The target is a DUF7674 family protein from Rhizobium.

Target sequence: MFEPLLEADPSFREKWERFQNEYRSEDELPLYLALSDFARHLIENLETGNTLRFDGIFDVVERWHVDGDPYVQEAATIGLLEDLQNTNLHREKTCPEDFLPWLRPATRVWWARVHEFWGSDTKPIGAL

Starting minibinder sequence: SKAEMVRKYKAFKRNASTRPEIRAMSREELEEQAKMAEELLEFFSGAIAKKISAALKEIKKLLQ

The predicted pose of the binder on its target:
Amino acid sequence: MFEPLLEADPSFREKWERFQNEYRSEDELPLYLALSDFARHLIENLETGNTLRFDGIFDVVERWHVDGDPYVQEAATIGLLEDLQNTNLHREKTCPEDFLPWLRPATRVWWARVHEFWGSDTKPIGAL
Amino acid sequence: SKAEMVRKYKAFKRNASTRPEIRAMSREELEEQAKMAEELLEFFSGAIAKKISAALKEIKKLLQ
């Protein structure tokens, strides 16, 4: 899951290695914490204009949604897309909609469903 | 209610969305977020529960 992502975005590799080292004694790496770290990384790059790698990154994310098993597909949506839309992670200079130019077709479908979740206190999450 | 639990999940995610935010919390804040996470886990399952559990595990490490 993460190796293709690190190939698309080498700048995350140091953070990934530190993450793996911090959790090396765990039975398994905490996937959803790693995805939250990556979401912060993308938002920071968005804010600073460092978006040259985003086409490759969102190609990998598209493959997670298209070719991934249910475990990978859920992690891509609930783990990554949900956090990219968390307005508390965005400062004054960015908003979730700033990612739209890079979203591929399947990712765009799931992005819309996550958007509905964040925009409604009554919408079920299970519809994702 | 379902709507209330969805709102609590959103509030939890806004406050405890990443490891740096969790690690910056006071002990009192960590205790509040752990209590909220445990309440949410009684309601949610699947991937959302996995996400809440990952954050709760990190919170509990800091409380110990």

All structures and outcomes here are computed predictions, and none has been confirmed by experiment.

The first step mutates binder arginine 19 to lysine and lysine 51 to leucine, and predicted affinity is about unchanged. Lys19 keeps the salt bridge to target Glu22 but loses the one to Asp37. Leu51 gives up bridges to target Glu82 and Asp83, while binder Lys13 gains one to Glu82, perhaps compensating. The starting design remains the running best.

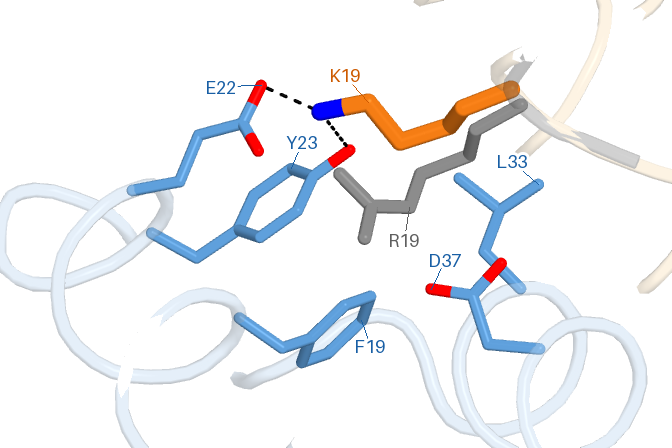
Arginine 19 to lysine near target Glu22, Tyr23 and Asp37, with the old side chain gray, the new one orange and target residues blue. Here and below, any dashes link polar atoms that lie close in one sampled model; the text counts only contacts that most of the models share.

Changing lysine 2 to arginine, alanine 3 to lysine, valine 6 to lysine and lysine 10 to glutamine gives a better predicted binder. Within this first helix, Lys6 takes over from Lys10 in lying against target Phe117 and Trp118 and hydrogen bonding to the Phe117 backbone. Lysine suits both roles, with a long hydrocarbon stem and an amine tip, although no single mutation can be credited. All four carry forward.

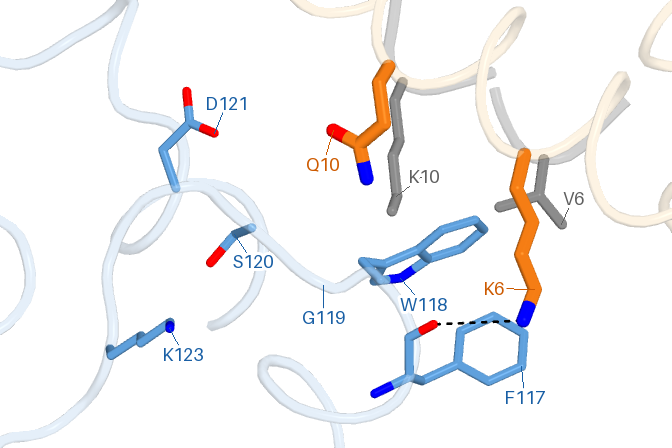
Valine 6 to lysine and lysine 10 to glutamine, beside target Phe117, Trp118 and Asp121.

With arginine 14 to alanine, predicted affinity is lower. The residue's backbone hydrogen bond moves from target Asn88 to Arg40, and binder Thr18 and Glu21 lose contacts with target Leu89 and Asn88, respectively. The long side chain may help seat this part of the binder.

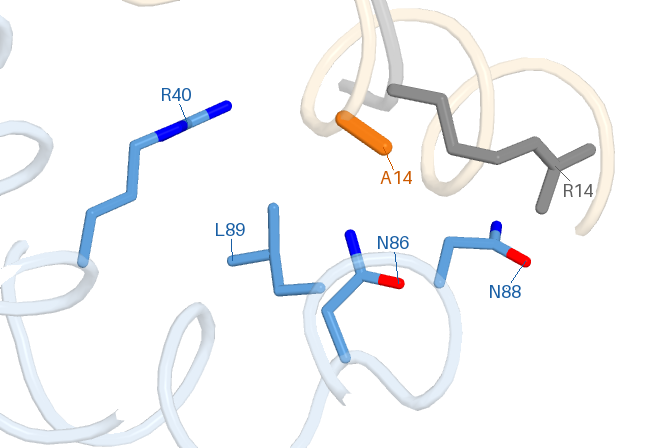
Arginine 14 to alanine near target Arg40 and Asn88, with the old binder overlaid on the new pose.

Mutating lysine 13 to valine, arginine 19 to tryptophan, proline 20 to glutamine and alanine 47 to histidine makes a poorer predicted binder. The pose shifts, and salt bridges to target Glu82, Glu22 and Asp37 disappear from positions 13 and 19. Trp19 rests against target Phe19 and Tyr23, but this aromatic contact apparently does not offset the combined changes.

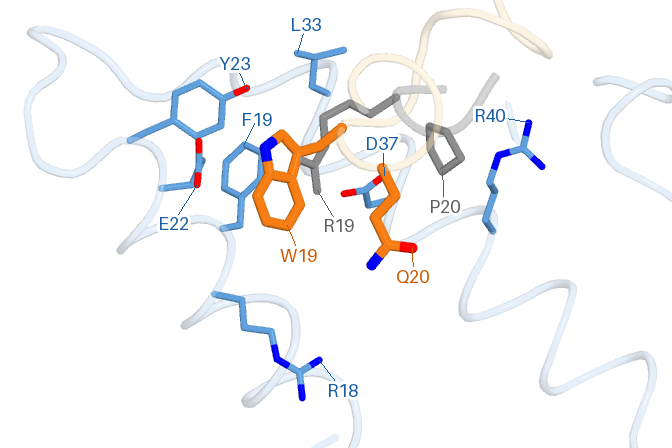
Arginine 19 to tryptophan and proline 20 to glutamine, with target Phe19, Tyr23, Asp37 and Arg40.

The next step combines arginine 14 to glutamate, arginine 19 to lysine, proline 20 to alanine and alanine 54 to isoleucine, and predicted affinity is lower. Lys19 only grazes target Glu22 and Tyr23, and Ala20 loses proline's contact with target Arg40. These losses may outweigh the wider packing of Ile54 against target Pro30, Tyr32 and Leu33.

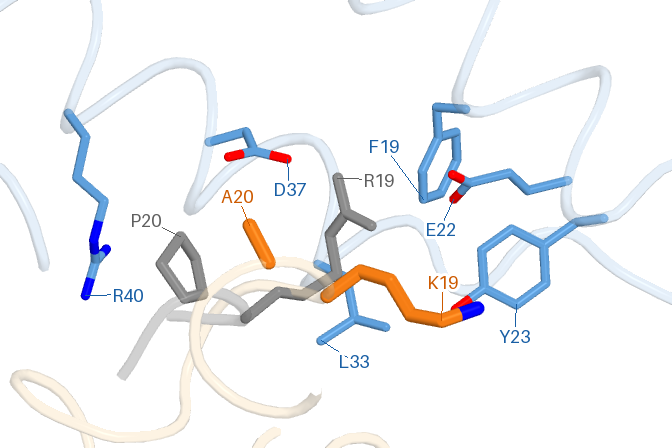
Arginine 19 to lysine and proline 20 to alanine, near target Glu22, Tyr23 and Arg40.

Lysine 13 to methionine with glutamate 21 to glutamine yields higher predicted affinity. The binder shifts, giving up the bridge from position 13 to target Glu82, and both Gln21 and the Met13 backbone now hydrogen bond to target Arg40. Removing the two charges may favor this arrangement, though their separate effects are unknown. This design becomes the running best.

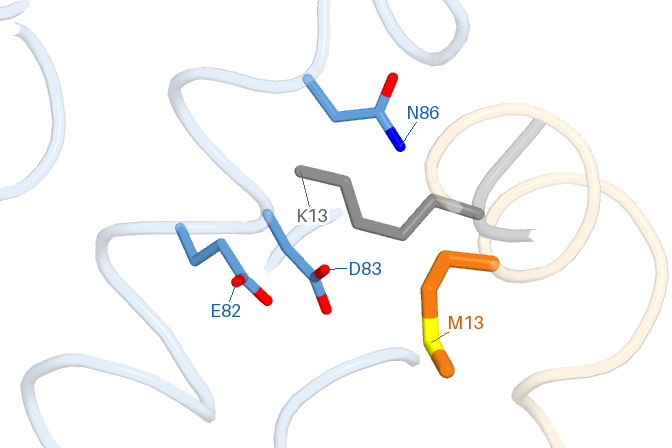
Lysine 13 to methionine, with target Glu82, Asp83 and Asn86.

Glutamate 58 to phenylalanine produces a poorer predicted binder. In the fourth helix, Glu58 hydrogen bonds to target Tyr23 and lies against Tyr23 and Leu33, whereas Phe58 finds no lasting contact. The position seems to benefit from a polar partner for the tyrosine hydroxyl.

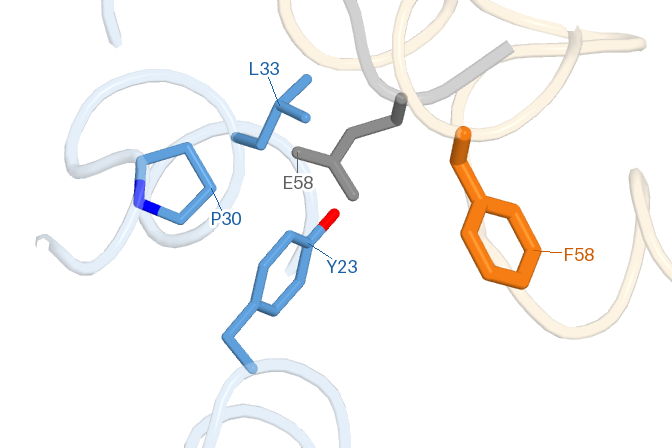
Glutamate 58 to phenylalanine, beside target Tyr23, Pro30 and Leu33.

After glutamine 21 to phenylalanine and lysine 51 to leucine, predicted affinity is lower. In a shifted pose, Phe21 trades the hydrogen bond to target Arg40 for contact with Asn88 and Leu89. Leu51 still meets target Tyr32 and Ile78 but cannot pair with Glu82 and Asp83. The same leucine is tolerated in the first step, so its cost may depend on having Lys13 to compensate, or Phe21 may be responsible.

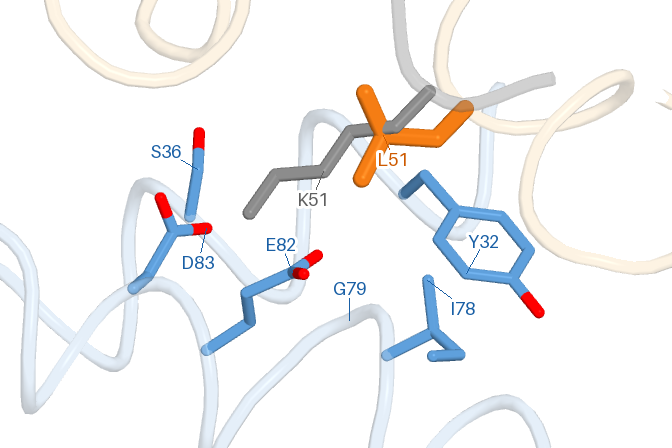
Lysine 51 to leucine, among target Tyr32, Ile78, Glu82 and Asp83.

Together, arginine 2 to asparagine, threonine 18 to isoleucine, isoleucine 48 to valine and lysine 51 to asparagine make a far poorer predicted binder. The pose moves, and binder loop residue 18 leaves target Ser36, Asp37 and Arg40 for Leu89. Asn51 hydrogen bonds to target Glu82 but, being neutral, forms neither of lysine's salt bridges. Both losses plausibly contribute.

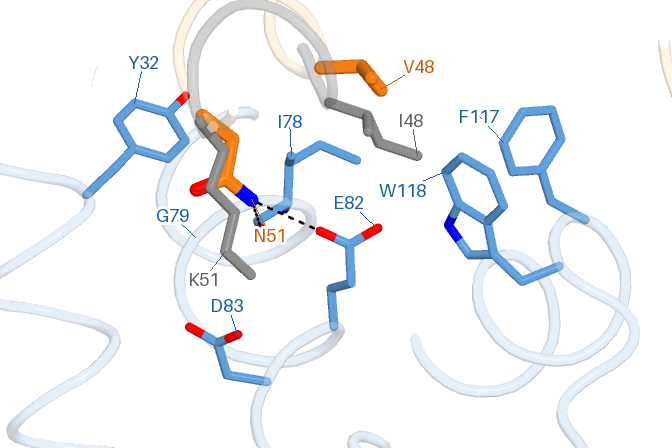
Lysine 51 to asparagine and isoleucine 48 to valine, with target Ile78, Glu82, Asp83 and Phe117.

Arginine 2 to leucine leaves predicted affinity much the same. Leu2 loses a hydrogen bond to the backbone of target Asp121 but touches Asp121 and Thr122. This end of the binder appears tolerant, and the running best retains Arg2.

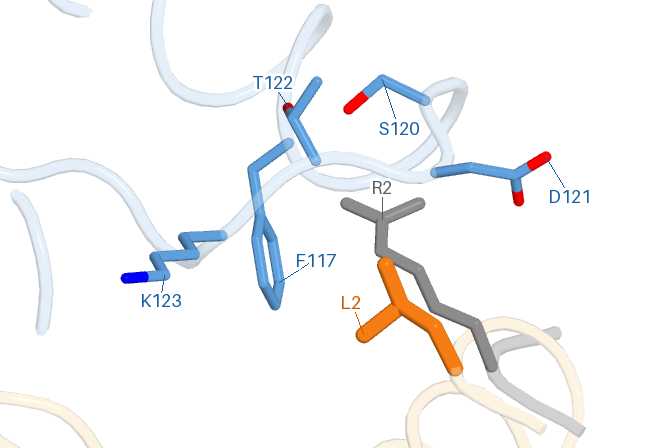
Arginine 2 to leucine, next to target Asp121 and Thr122.

With proline 20 to lysine, isoleucine 22 to tryptophan, alanine 47 to valine and isoleucine 48 to tyrosine, predicted affinity is much lower. Tyr48 spreads across target Ile78, Glu82, Phe117 and Trp118, but Lys20 and Trp22 make no stable target contact, and binder Thr18 loses target Ser36 and Asp37. The added bulk may unseat the loop even as it enlarges contact elsewhere.

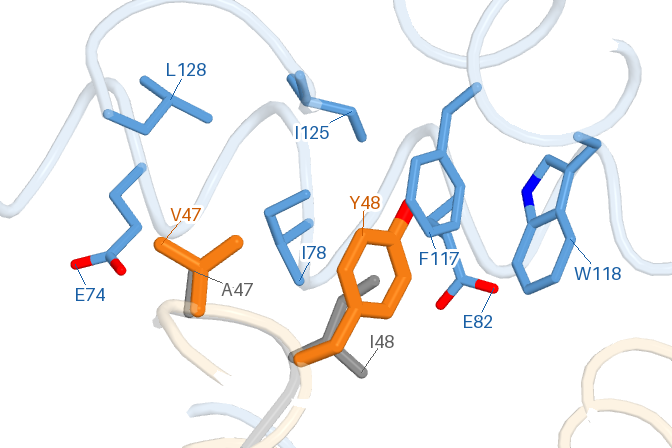
Isoleucine 48 to tyrosine and alanine 47 to valine, near target Glu74, Ile78, Phe117 and Trp118.

A step comprising glutamine 10 to glutamate, methionine 13 to leucine, glutamine 21 to arginine and phenylalanine 43 to asparagine gives a comparable predicted binder. As the pose shifts, the backbone hydrogen bond to target Asn86 passes from position 10 to Leu13, and position 21 bonds to the target Asn88 backbone instead of Arg40. Position 43 stays off the interface. The exchanges may roughly cancel, and none is kept.

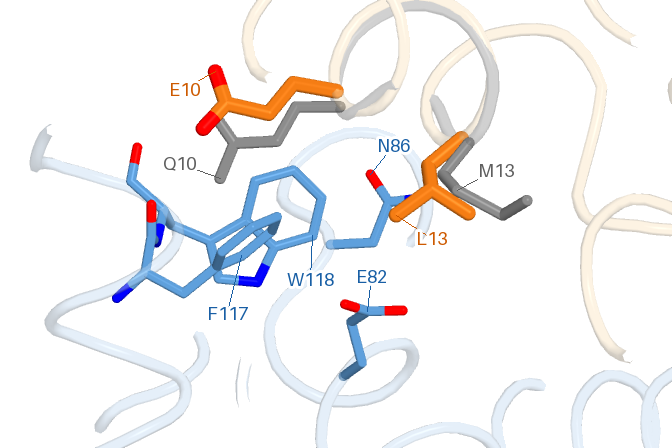
Glutamine 10 to glutamate and methionine 13 to leucine near target Glu82, Asn86 and Trp118, with the old binder overlaid on the new pose.

Alanine 54 to valine plus glutamate 58 to valine lowers predicted affinity. Val54 makes fuller contact with target Pro30, Tyr32 and Leu33, while Val58 only brushes Tyr23 and Leu33. Losing the hydrogen bond to Tyr23 is a likely cause, consistent with the result for Phe58.

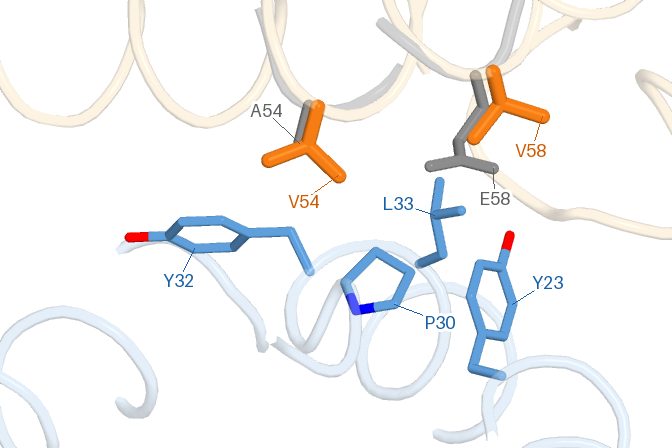
Alanine 54 to valine and glutamate 58 to valine, with target Tyr23, Pro30, Tyr32 and Leu33.

Mutating arginine 19 to threonine gives a better predicted binder. Thr19 keeps contact with target Glu22 and Tyr23, including the hydrogen bond to Tyr23, while binder Arg23 takes over the salt bridge to Glu22. A small hydroxyl side chain may satisfy the tyrosine while leaving room for that neighboring arginine. The mutation joins the running best.

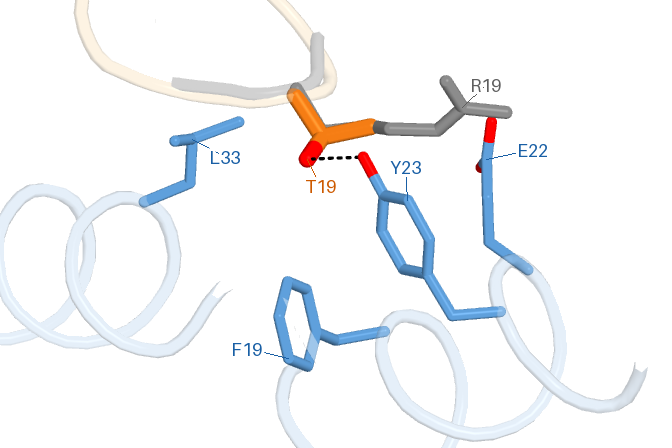
Arginine 19 to threonine, beside target Phe19, Glu22, Tyr23 and Leu33.

Following glutamine 33 to alanine and lysine 50 to asparagine, predicted affinity is far lower. Lys50 forms a salt bridge with target Glu74, which the shorter, neutral Asn50 exchanges for contact with target Tyr32. The lost charge pair is the likeliest explanation. Binder position 33 has no lasting target contact in either form, but an indirect effect cannot be excluded.

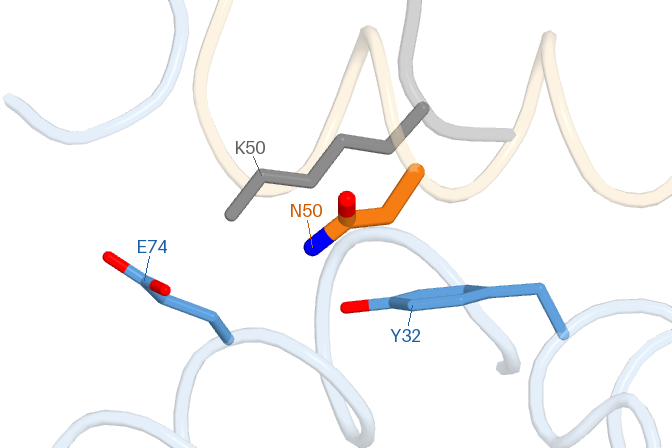
Lysine 50 to asparagine, with target Tyr32 and Glu74.

The design carrying lysine 6 to proline, arginine 14 to threonine, threonine 19 to tyrosine and lysine 61 to histidine is a much poorer predicted binder. Pro6 loses the hydrogen bond to target Phe117 and most contact with Phe117 and Trp118, and proline may also disturb the first helix. His61 drops the salt bridge to target Glu26. New contacts from Thr14 to target Asn86 and from Tyr19 to target Phe19 apparently cannot compensate.

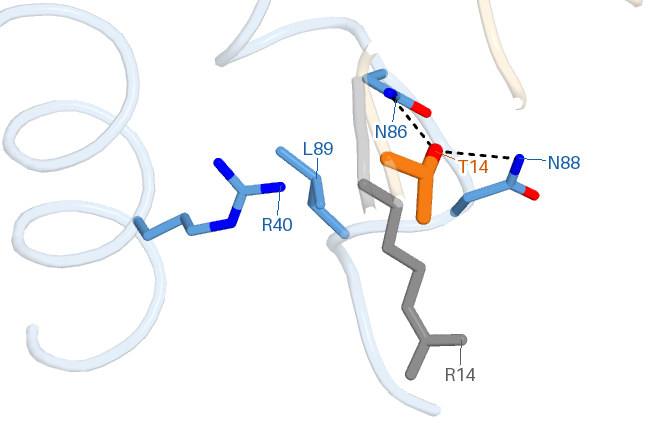
Arginine 14 to threonine, near target Arg40, Asn86, Asn88 and Leu89.

Threonine 19 to leucine with alanine 49 to arginine results in lower predicted affinity. Leu19 nestles against target Phe19, Tyr23 and Leu33 but lacks the hydrogen bond to Tyr23, and binder Lys6 loses its hold on target Phe117. Either loss could matter, as could an indirect effect of Arg49, which does not engage the target.

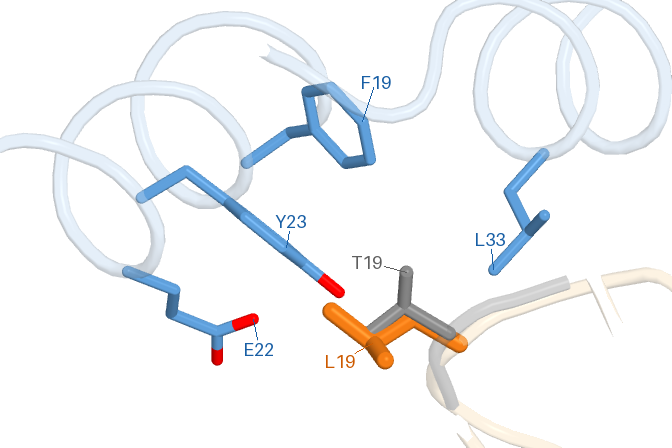
Threonine 19 to leucine, among target Phe19, Glu22, Tyr23 and Leu33.

Combining alanine 11 to isoleucine, arginine 23 to asparagine, alanine 47 to lysine and alanine 54 to glutamate makes a poorer predicted binder. Asn23 reduces the salt bridge with target Glu22 to a hydrogen bond, while Glu54 gains hydrogen bonds to the backbone of target Leu31, Tyr32 and Leu33. Positions 11 and 47 keep their partners. These mixed contacts do not clearly explain the result.

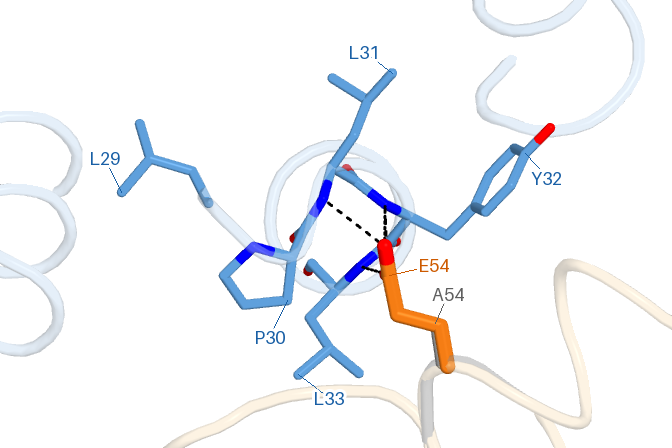
Alanine 54 to glutamate, beside target Pro30, Leu31, Tyr32 and Leu33.

The overall best design carries Arg2, Lys3, Lys6, Gln10, Met13, Thr19 and Gln21, and it is a far better predicted binder than the starting design.

Final sequence: SRKEMKRKYQAFMRNASTTPQIRAMSREELEEQAKMAEELLEFFSGAIAKKISAALKEIKKLLQ

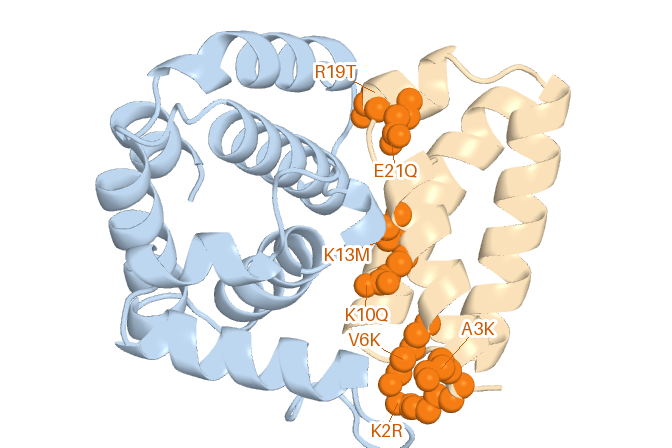
The final complex, with the target pale blue, the binder pale orange and side chains that differ from the start as orange spheres.

Against this target, the predictions favor long, positively charged side chains facing the acidic residues: binder Lys50 with target Glu74, Lys51 with Glu82 and Asp83, Arg23 with Glu22, and Lys61 with Glu26. Support for these pairs comes from modelled contacts and combined mutations, so their individual weights are uncertain. Single mutations give firmer support to arginine at position 14, beside target Asn88 and Leu89, and to polar partners for target Tyr23, namely a small threonine at 19 and a glutamate at 58.

The favored design also sets Lys6 and Tyr9 against the target's aromatic Phe117 and Trp118 patch, and places uncharged Met13, Thr18 and Gln21 around target Arg40. Position 2 accepts either arginine or leucine. The predictions argue against hydrophobic residues at 58 and, less directly, against large hydrophobic residues at 19, proline in the first helix and removing the fourth helix's positive charges. Every design with a larger residue at 47, 48 or 54 has lower predicted affinity, though always alongside other mutations, so the predictions favor preserving salt bridges and hydrogen bonds over adding bulk.